Designing a nanobody against a four helix bundle protein, one variant at a time

The target is a four helix bundle protein from Ignavibacteriota, and the binder is a nanobody. Everything here, structures and outcomes alike, comes from computation; no effect described below has been checked at the bench.

Target sequence: MPLIKSFEELDIWKRGRLLCTTVYRASRRDLFVRDFALRDQLRRAVLSVPLNIAEGFGRRSKREFRRFLLIAHGSLAEVQTCLYIALDLQHFEQEEFKMLYDESEELSRMISGLVSRLEA

Starting nanobody, the first parent sequence: QVQLVESGGGLVQAGGSLRLSCAASESINNFYYMGWFRQAPGPEREFVATISWIGGRTYYRNSVKGRFTISRDNAKNTVYLQMNNMKPEDTAVYYCAATRLGSTLVSGEGAYWGQGTQVTVSS

Structure prediction before any mutation:
Amino acid sequence: MPLIKSFEELDIWKRGRLLCTTVYRASRRDLFVRDFALRDQLRRAVLSVPLNIAEGFGRRSKREFRRFLLIAHGSLAEVQTCLYIALDLQHFEQEEFKMLYDESEELSRMISGLVSRLEA
Amino acid sequence: QVQLVESGGGLVQAGGSLRLSCAASESINNFYYMGWFRQAPGPEREFVATISWIGGRTYYRNSVKGRFTISRDNAKNTVYLQMNNMKPEDTAVYYCAATRLGSTLVSGEGAYWGQGTQVTVSS
Repeated sequence: MPLIKSFEELDIWKRGRLLCTTVYRASRRDLFVRDFALRDQLRRAVLSVPLNIAEGFGRRSKREFRRFLLIAHGSLAEVQTCLYIALDLQHFEQEEFKMLYDESEELSRMISGLVSRLEA
Repeated sequence: QVQLVESGGGLVQAGGSLRLSCAASESINNFYYMGWFRQAPGPEREFVATISWIGGRTYYRNSVKGRFTISRDNAKNTVYLQMNNMKPEDTAVYYCAATRLGSTLVSGEGAYWGQGTQVTVSS
């Protein structure tokens, strides 16, 4: 496995970046963009994911990286909750919700896997 | 510039099958989502199917679930739509779509588009 020299090389960071842009584009829809409280909460939660991954990596400590990954993991649960609420309020079509949720869940699993490897 | 070229359209009898192909001008690994939309006479293209880059997860419009299958061949830079048990309401121009940026492709926002291929289902 090649040495990772920057956070941009991390698959979880790349995935977090993608999830952010996908959520921002999906939350630009007419009714959703005017739901300021939910839109802002969802956007803050999803931004927290790659930001914490990058910050944790920058600390150059396995223990600190693990701690920030757990924060990112918690932010994904907040994203998922906001996605359900957005679905309930009909801000998303069913298939769009499913795509966003599946991507967040896959990222959550990837982060959990890395957290476990950092304990070993 | 990204180019997407559809092929495989044509005339088919109800209950029949067609397979559409979408060849990309670059590696399909460069796109996070690829998929198919269709446009019958009417104002908008409607979502048909999407395949994700990661894990190969597939998503379908409800009216085509169980009848259509989206797949990809990375070596050929091609995405396929296998259409089985076709119905007259499947008649449309079918468009390939792809995105490098965050997009579910359900809305088509941020997508690159092909020129389209006509599919006609006769009774």

Residues are numbered sequentially along each chain, not by an antibody scheme. The first variant has one swap, Tyr32 to Trp, in the nanobody's first binding loop (CDR1). In silico, its affinity declines relative to the parent sequence, so the swap is dropped. Tyr32 rests against the target's Leu18. The model finds no dependable placement for Trp32, so its contacts can't be read. Trp is aromatic too, but its larger ring system may not fit as well beside Leu18.

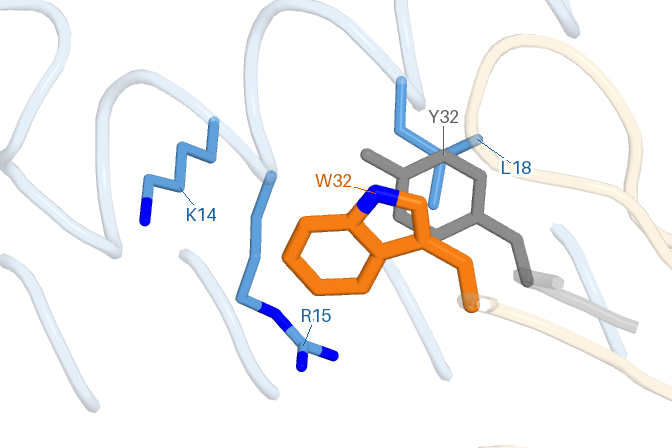
Tyr32 to Trp near the target's Lys14, Arg15 and Leu18, with the old side chain in gray, the new one in orange and the target's residues in blue. These views use one predicted model apiece and draw its polar contacts as dashes; the description keeps to bonds found in a majority of the models.

Next comes Ser103 to His, in the long third loop (CDR3). Owing to this swap, the complex is predicted to weaken, and the parent sequence stays. Ser103 makes only slight contact with the target's Thr22, and His103 has no reliable modelled position. A plausible reason is size: His is much bulkier than Ser at a spot already close to the target.

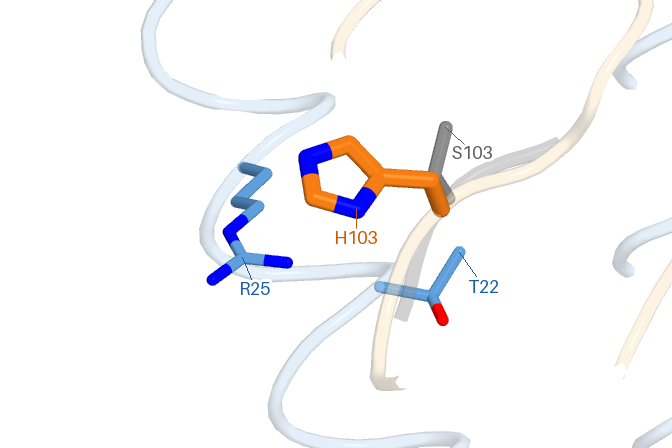
Ser103 to His, with the target's Thr22 and Arg25.

One residue along CDR3, the swap is Thr104 to Asn. If it goes ahead, the parent sequence is predicted to be by far the better binder, so Thr104 is kept. Thr104 hydrogen-bonds to the target's Glu96 and nestles against Glu96, Met99 and Leu100. The model can't place Asn104 with confidence. Asn can still hydrogen-bond, but it lacks Thr's methyl group, which may matter beside Met99 and Leu100.

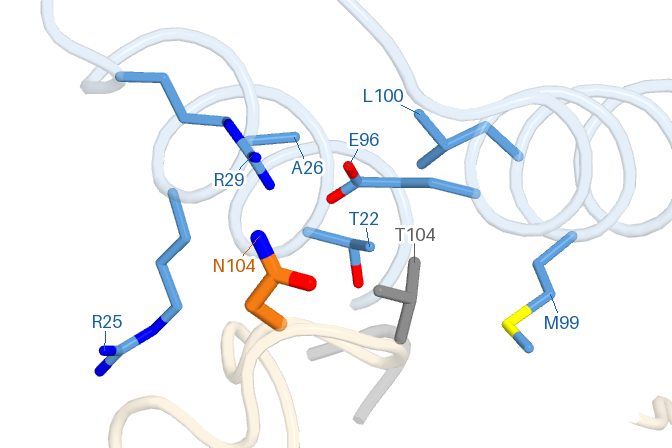
Thr104 to Asn, laid onto the earlier design's pose, with the target's Arg29, Glu96, Met99 and Leu100 among the residues drawn.

Two swaps now arrive together: Tyr33 to Arg in CDR1 and Val106 to Thr in CDR3. Predicted binding by this variant surpasses that of the parent sequence, and both swaps are carried forward. Tyr33 only grazes the target's Glu103, whereas Arg33 forms a salt bridge with it. Val106 sits against Glu96; Thr106 hydrogen-bonds to the target's Arg29 and lies against Met99. The binder's Arg57 also gains a salt bridge with the target's Asp102. Opposite charges and a better-placed polar group probably help, but the pair can't be split.

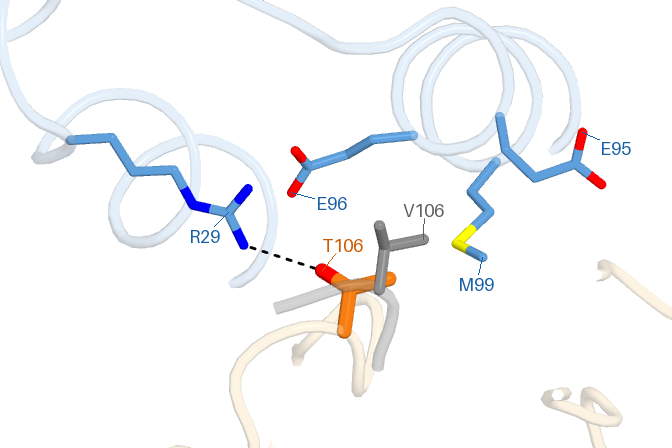
Val106 to Thr, with the target's Arg29, Glu95, Glu96 and Met99.

Tyr59 to Lys changes the second loop (CDR2). In silico, the variant's affinity falls far below that of the new parent sequence, and the swap is rejected. Tyr59 lies against the target's Glu95, Lys98 and Met99 and hydrogen-bonds to Asp102. Lys59 gets no trustworthy pose. The swap removes an aromatic ring and brings a positive charge near the target's Lys98, either of which could hurt.

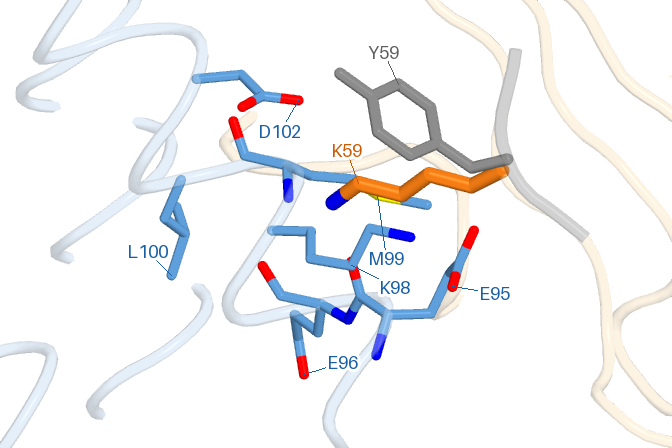
Tyr59 to Lys, laid onto the earlier design's pose, with the target's Glu95, Lys98, Met99 and Asp102 among the residues drawn.

Gly102 to Ser returns to CDR3. Owing to this swap, the complex is expected to weaken, so Gly102 remains. The backbone of Gly102 hydrogen-bonds to the target's Arg25. Ser102 keeps that bond, adds a backbone bond to Thr22, and reaches Thr21 and Arg25 with its side chain. Meanwhile, neighboring Ser103 loses its own backbone bond to Thr22. The contacts alone don't explain the decline, since more appear than vanish.

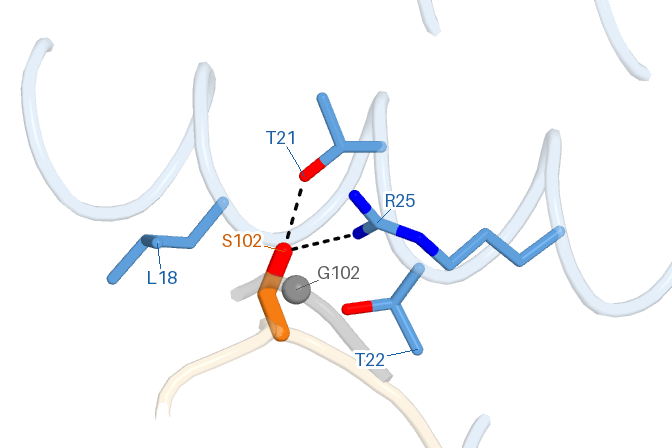
Gly102 to Ser, with the target's Leu18, Thr21, Thr22 and Arg25.

The next variant pairs Ser52 to Arg in CDR2 with Glu109 to Tyr in CDR3. If both go ahead, the parent sequence is predicted to be matched but not beaten, so neither is adopted. Ser52 barely meets the target's Glu103, while Arg52 forms salt bridges with Glu103 and Glu106. It also sits near the positively charged Arg15, and the binder's Ile54 loses its contact there. These effects may cancel out. Tyr109, like Glu109, lies against Arg25.

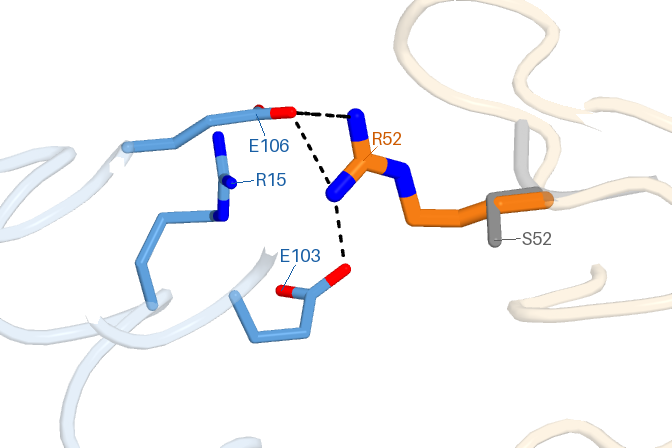
Ser52 to Arg, with the target's Arg15, Glu103 and Glu106.

Gly102 is changed again, this time to Val. Predicted binding by this variant trails far behind that of the parent sequence, and Gly102 stays. Its backbone bond to the target's Arg25 can't be confirmed in the variant, because the model has no settled pose for Val102. Val adds a branched side chain where Gly has none, so crowding is a reasonable suspicion.

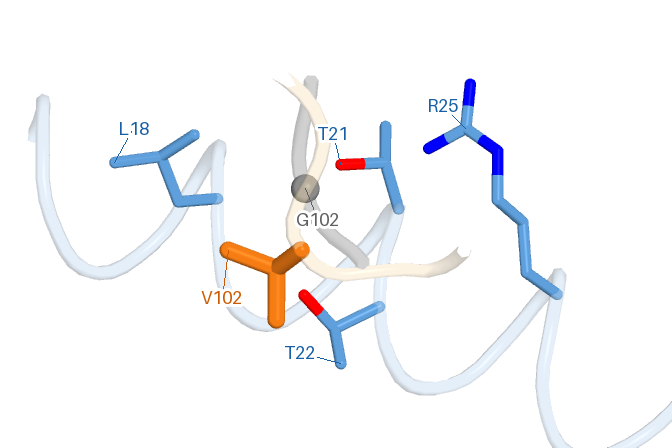
Gly102 to Val, laid onto the earlier design's pose, with the target's Leu18, Thr21, Thr22 and Arg25.

Ser52 to Asp tests a negative charge in CDR2. In silico, the variant's affinity is on par with that of the parent sequence, which is retained. Asp52 sits near the target's Glu103, a like charge, and the binder's Arg57 loses its salt bridge with Asp102 and ends up near Arg15. Those changes look unfavorable, so the contacts don't account for the even result.

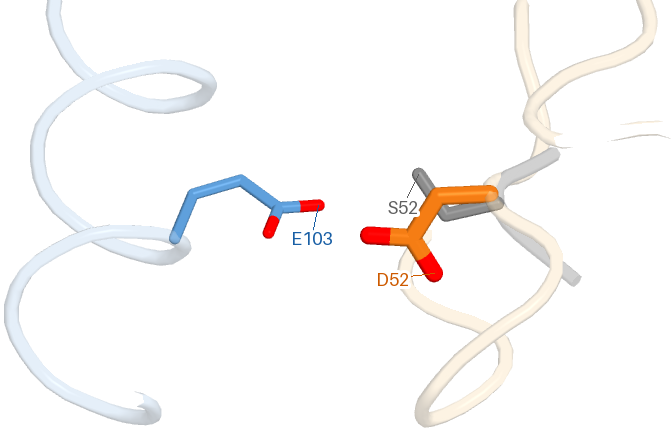
Ser52 to Asp, with the target's Glu103.

Gly102 to Pro puts a rigid ring into CDR3. Owing to this swap, the complex is predicted to weaken, and it is not kept. Pro102 retains the backbone bond to the target's Arg25 and touches Leu18, Thr21 and Thr22. Elsewhere, though, Arg33 loses its salt bridge with Glu103, and Ser103 its backbone bond to Thr22. The added bulk may gain local contact at the expense of these other bonds.

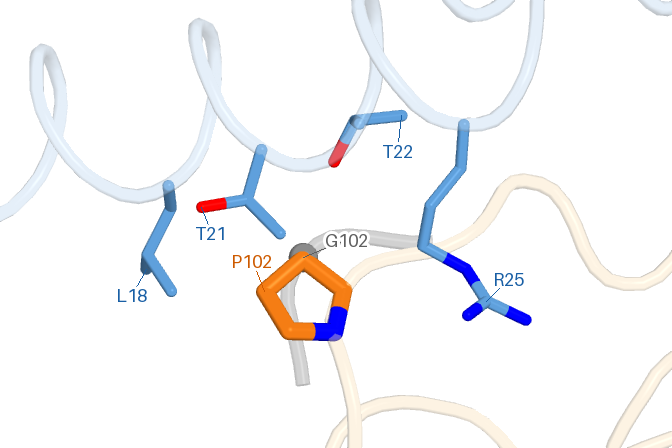
Gly102 to Pro, with the target's Leu18, Thr21, Thr22 and Arg25.

Another double variant combines Tyr59 to Trp in CDR2 with Thr104 to Tyr in CDR3. If both go ahead, the parent sequence is predicted to be much the better binder, so both are discarded. Tyr59 hydrogen-bonds to the target's Asp102, and Thr104 to Glu96; both also touch Met99. Neither replacement has a pose worth trusting. Both new side chains are larger and may crowd this surface, but the blame can't be divided between them.

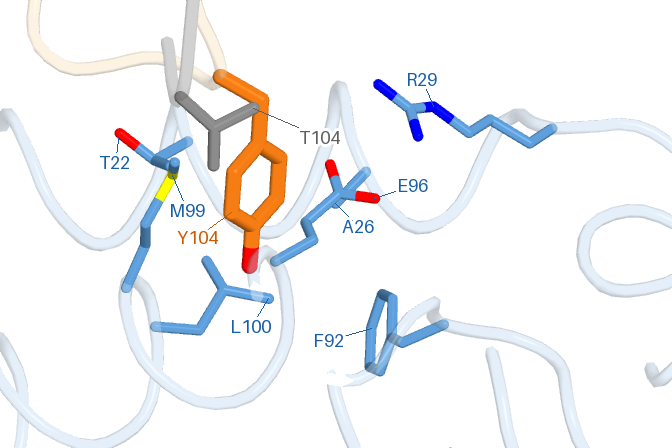
Thr104 to Tyr, laid onto the earlier design's pose, with the target's Arg29, Phe92, Glu96, Met99 and Leu100 among the residues drawn.

Arg57 to Phe in CDR2 is then combined with Thr104 to Ser in CDR3. Predicted binding by this variant falls well short of the parent sequence's, and neither swap survives. Arg57 has a salt bridge with the target's Asp102, which uncharged Phe cannot form. Ser104 lacks Thr's methyl group. Either loss could matter, but both new side chains are poorly resolved in the model and the two effects are entangled.

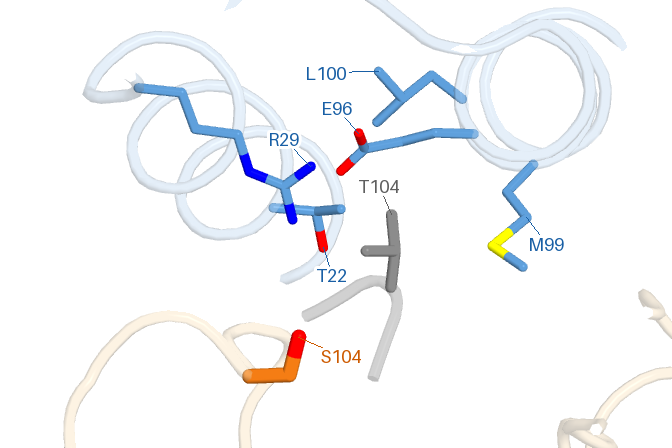
Thr104 to Ser, laid onto the earlier design's pose, with the target's Thr22, Arg29, Glu96, Met99 and Leu100.

Leu101 to Val and Gly102 to Ser alter adjacent CDR3 positions. In silico, the variant's affinity declines relative to the parent sequence, which stands. Val101 still lies against the target's Arg25, as Leu101 does. Ser102 gains side-chain hydrogen bonds to Thr21, Arg25 and the backbone of Leu18, but the Arg33 salt bridge with Glu103 and Ser103's backbone bond to Thr22 disappear. Gly102 to Ser is also predicted to be harmful alone, so Val101 offers no evident rescue.

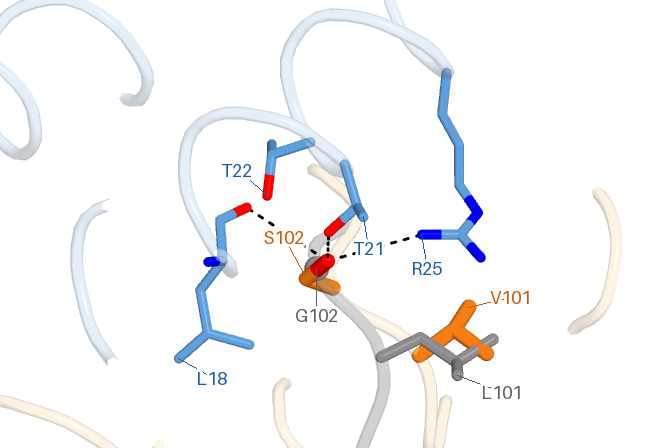
Leu101 to Val and Gly102 to Ser, with the target's Leu18, Thr21, Thr22 and Arg25.

Thr104 to Ser now appears by itself. Owing to this swap, the complex is predicted to weaken badly, and Thr104 is kept. This single change is enough for a large predicted loss, leaving the role of Arg57 to Phe in the earlier pair open. Ser keeps the hydroxyl group but not the methyl, which suggests that Thr104 needs both beside the target's Glu96, Met99 and Leu100. Ser104 itself has no firm pose.

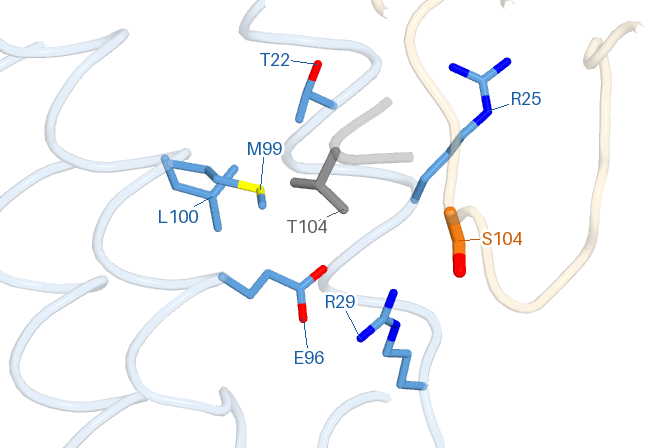
Thr104 to Ser as a single swap, laid onto the earlier design's pose, with the target's Arg25, Glu96, Met99 and Leu100 among the residues drawn.

Glu109 to Leu acts near the end of CDR3. If it goes ahead, the parent sequence is predicted to be the better binder by a wide margin, so Glu109 stays. Glu109 lies against the target's Arg25, and the model is unsure where Leu109 goes. Leu has neither a charge nor a polar group to offer Arg25, a likely handicap. Tyr109, tolerated earlier alongside Arg52, at least has a hydroxyl and an aromatic ring.

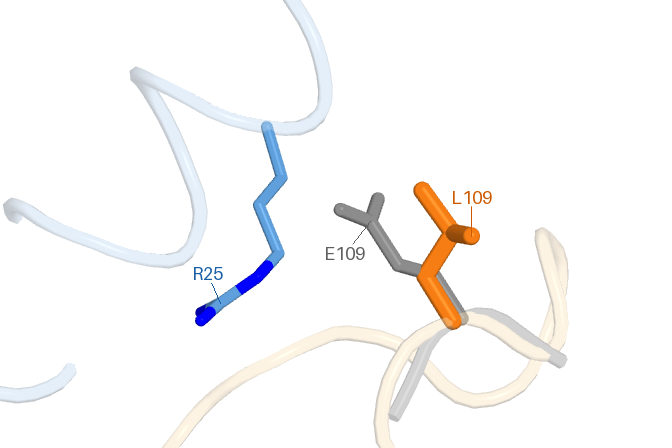
Glu109 to Leu, laid onto the earlier design's pose, with the target's Arg25.

Leu101 to Thr and Ser107 to Asn are both in CDR3. Predicted binding by this variant surpasses that of the parent sequence, and the pair is carried forward. Leu101 rests against the target's Arg25; Thr101 hydrogen-bonds to it instead. Ser107's faint contact with Arg29 is not replaced by Asn107. The binder's Tyr32 also comes to lie against Glu103. A polar partner for Arg25 is a sensible explanation, though the two swaps aren't separated.

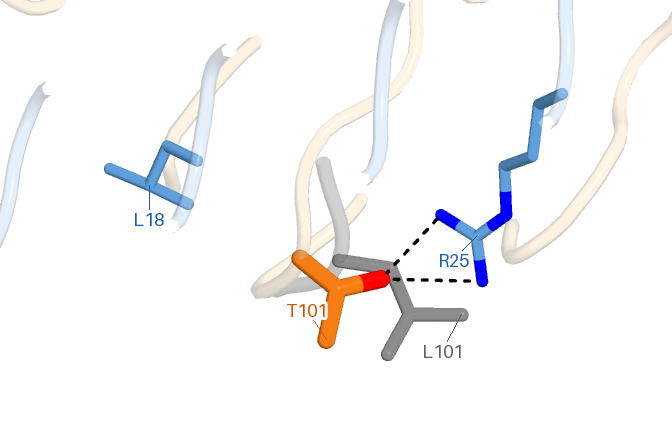
Leu101 to Thr, with the target's Leu18 and Arg25.

Trp53 to Ile is a single swap in CDR2. In silico, the variant's affinity improves on that of the parent sequence, and Ile53 is adopted. Neither Trp53 nor Ile53 has a steady contact with the target, so the interface doesn't explain the gain.

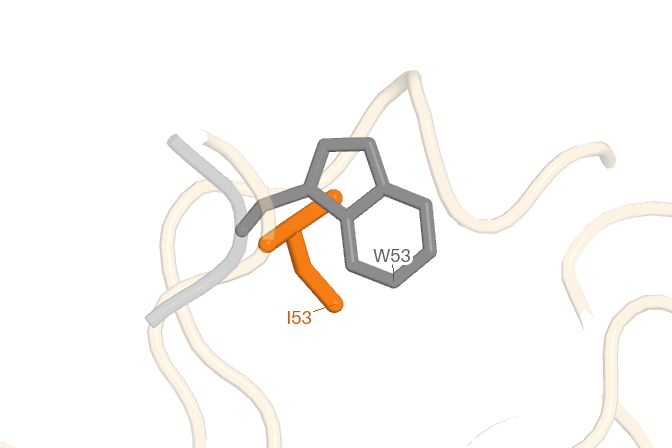
Trp53 to Ile, with no target residue close enough to be drawn.

Gly102 to Glu places a negative charge in CDR3. Owing to this swap, the complex is predicted to weaken sharply, so the parent sequence holds. A negative charge near the target's Arg25 might seem attractive, yet Glu102 has no convincing pose. Its size is the likelier problem, as every replacement tried here is larger than Gly.

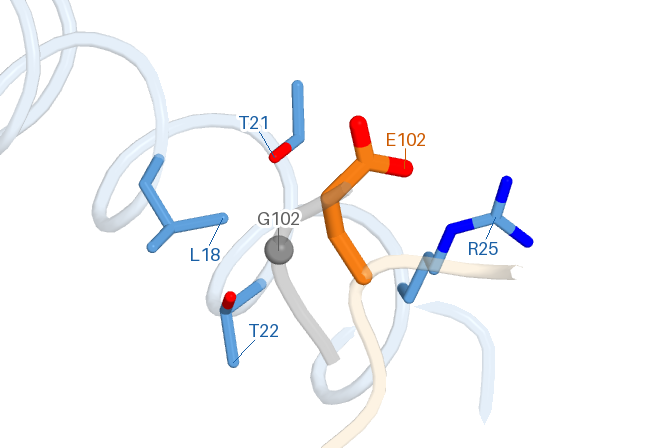
Gly102 to Glu, with the target's Leu18, Thr21, Thr22 and Arg25.

The overall best is therefore the parent sequence with Arg33, Ile53, Thr101, Thr106 and Asn107, predicted to bind far better than the starting nanobody: QVQLVESGGGLVQAGGSLRLSCAASESINNFYRMGWFRQAPGPEREFVATISIIGGRTYYRNSVKGRFTISRDNAKNTVYLQMNNMKPEDTAVYYCAATRTGSTLTNGEGAYWGQGTQVTVSS

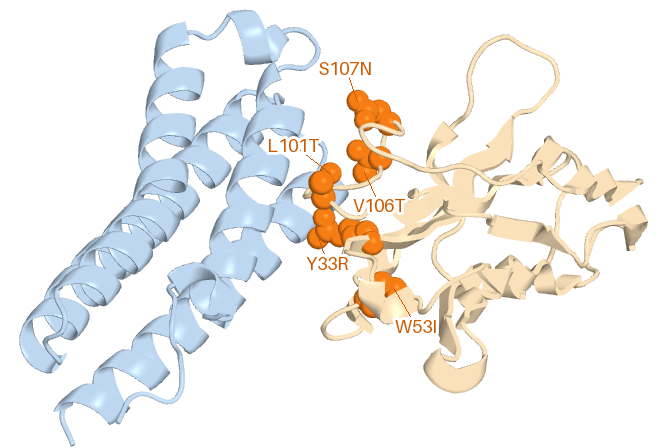
The whole final complex, with the target in pale blue, the binder in pale orange and the side chains that differ from the start as orange spheres.

What does this target want from a binder? The predictions favor an aromatic Tyr at 59 and a Thr at 104, set around the target's Met99 and its acidic neighbors. Thr104 is the clearest case: Asn and Ser each bring a large predicted loss alone. Lys59 does too, while Trp59 was tried only alongside Tyr104. Position 102 should stay Gly, since Ser, Val, Pro and Glu are all predicted to be worse. Ser103 is best left small, and Tyr32 is preferred over Trp.

Charge should be matched to the surface. Arg33 faces the target's Glu103 and Arg57 its Asp102, though neither position was tested alone. Near Arg25, polar Thr101 and acidic Glu109 are favored; avoid Leu at 109. Thr106, which bonds to Arg29 and Glu96, looks useful, but its gain came together with Arg33, just as Thr101's came with Asn107. Position 52 seems indifferent, with Asp matching Ser, and Arg doing so alongside Tyr109. Ile53 is favored for reasons the contacts don't reveal. Lys65, paired with the target's Glu95, and Ile54, against Arg15, also belong to the modelled interface, but no swap was tried at either.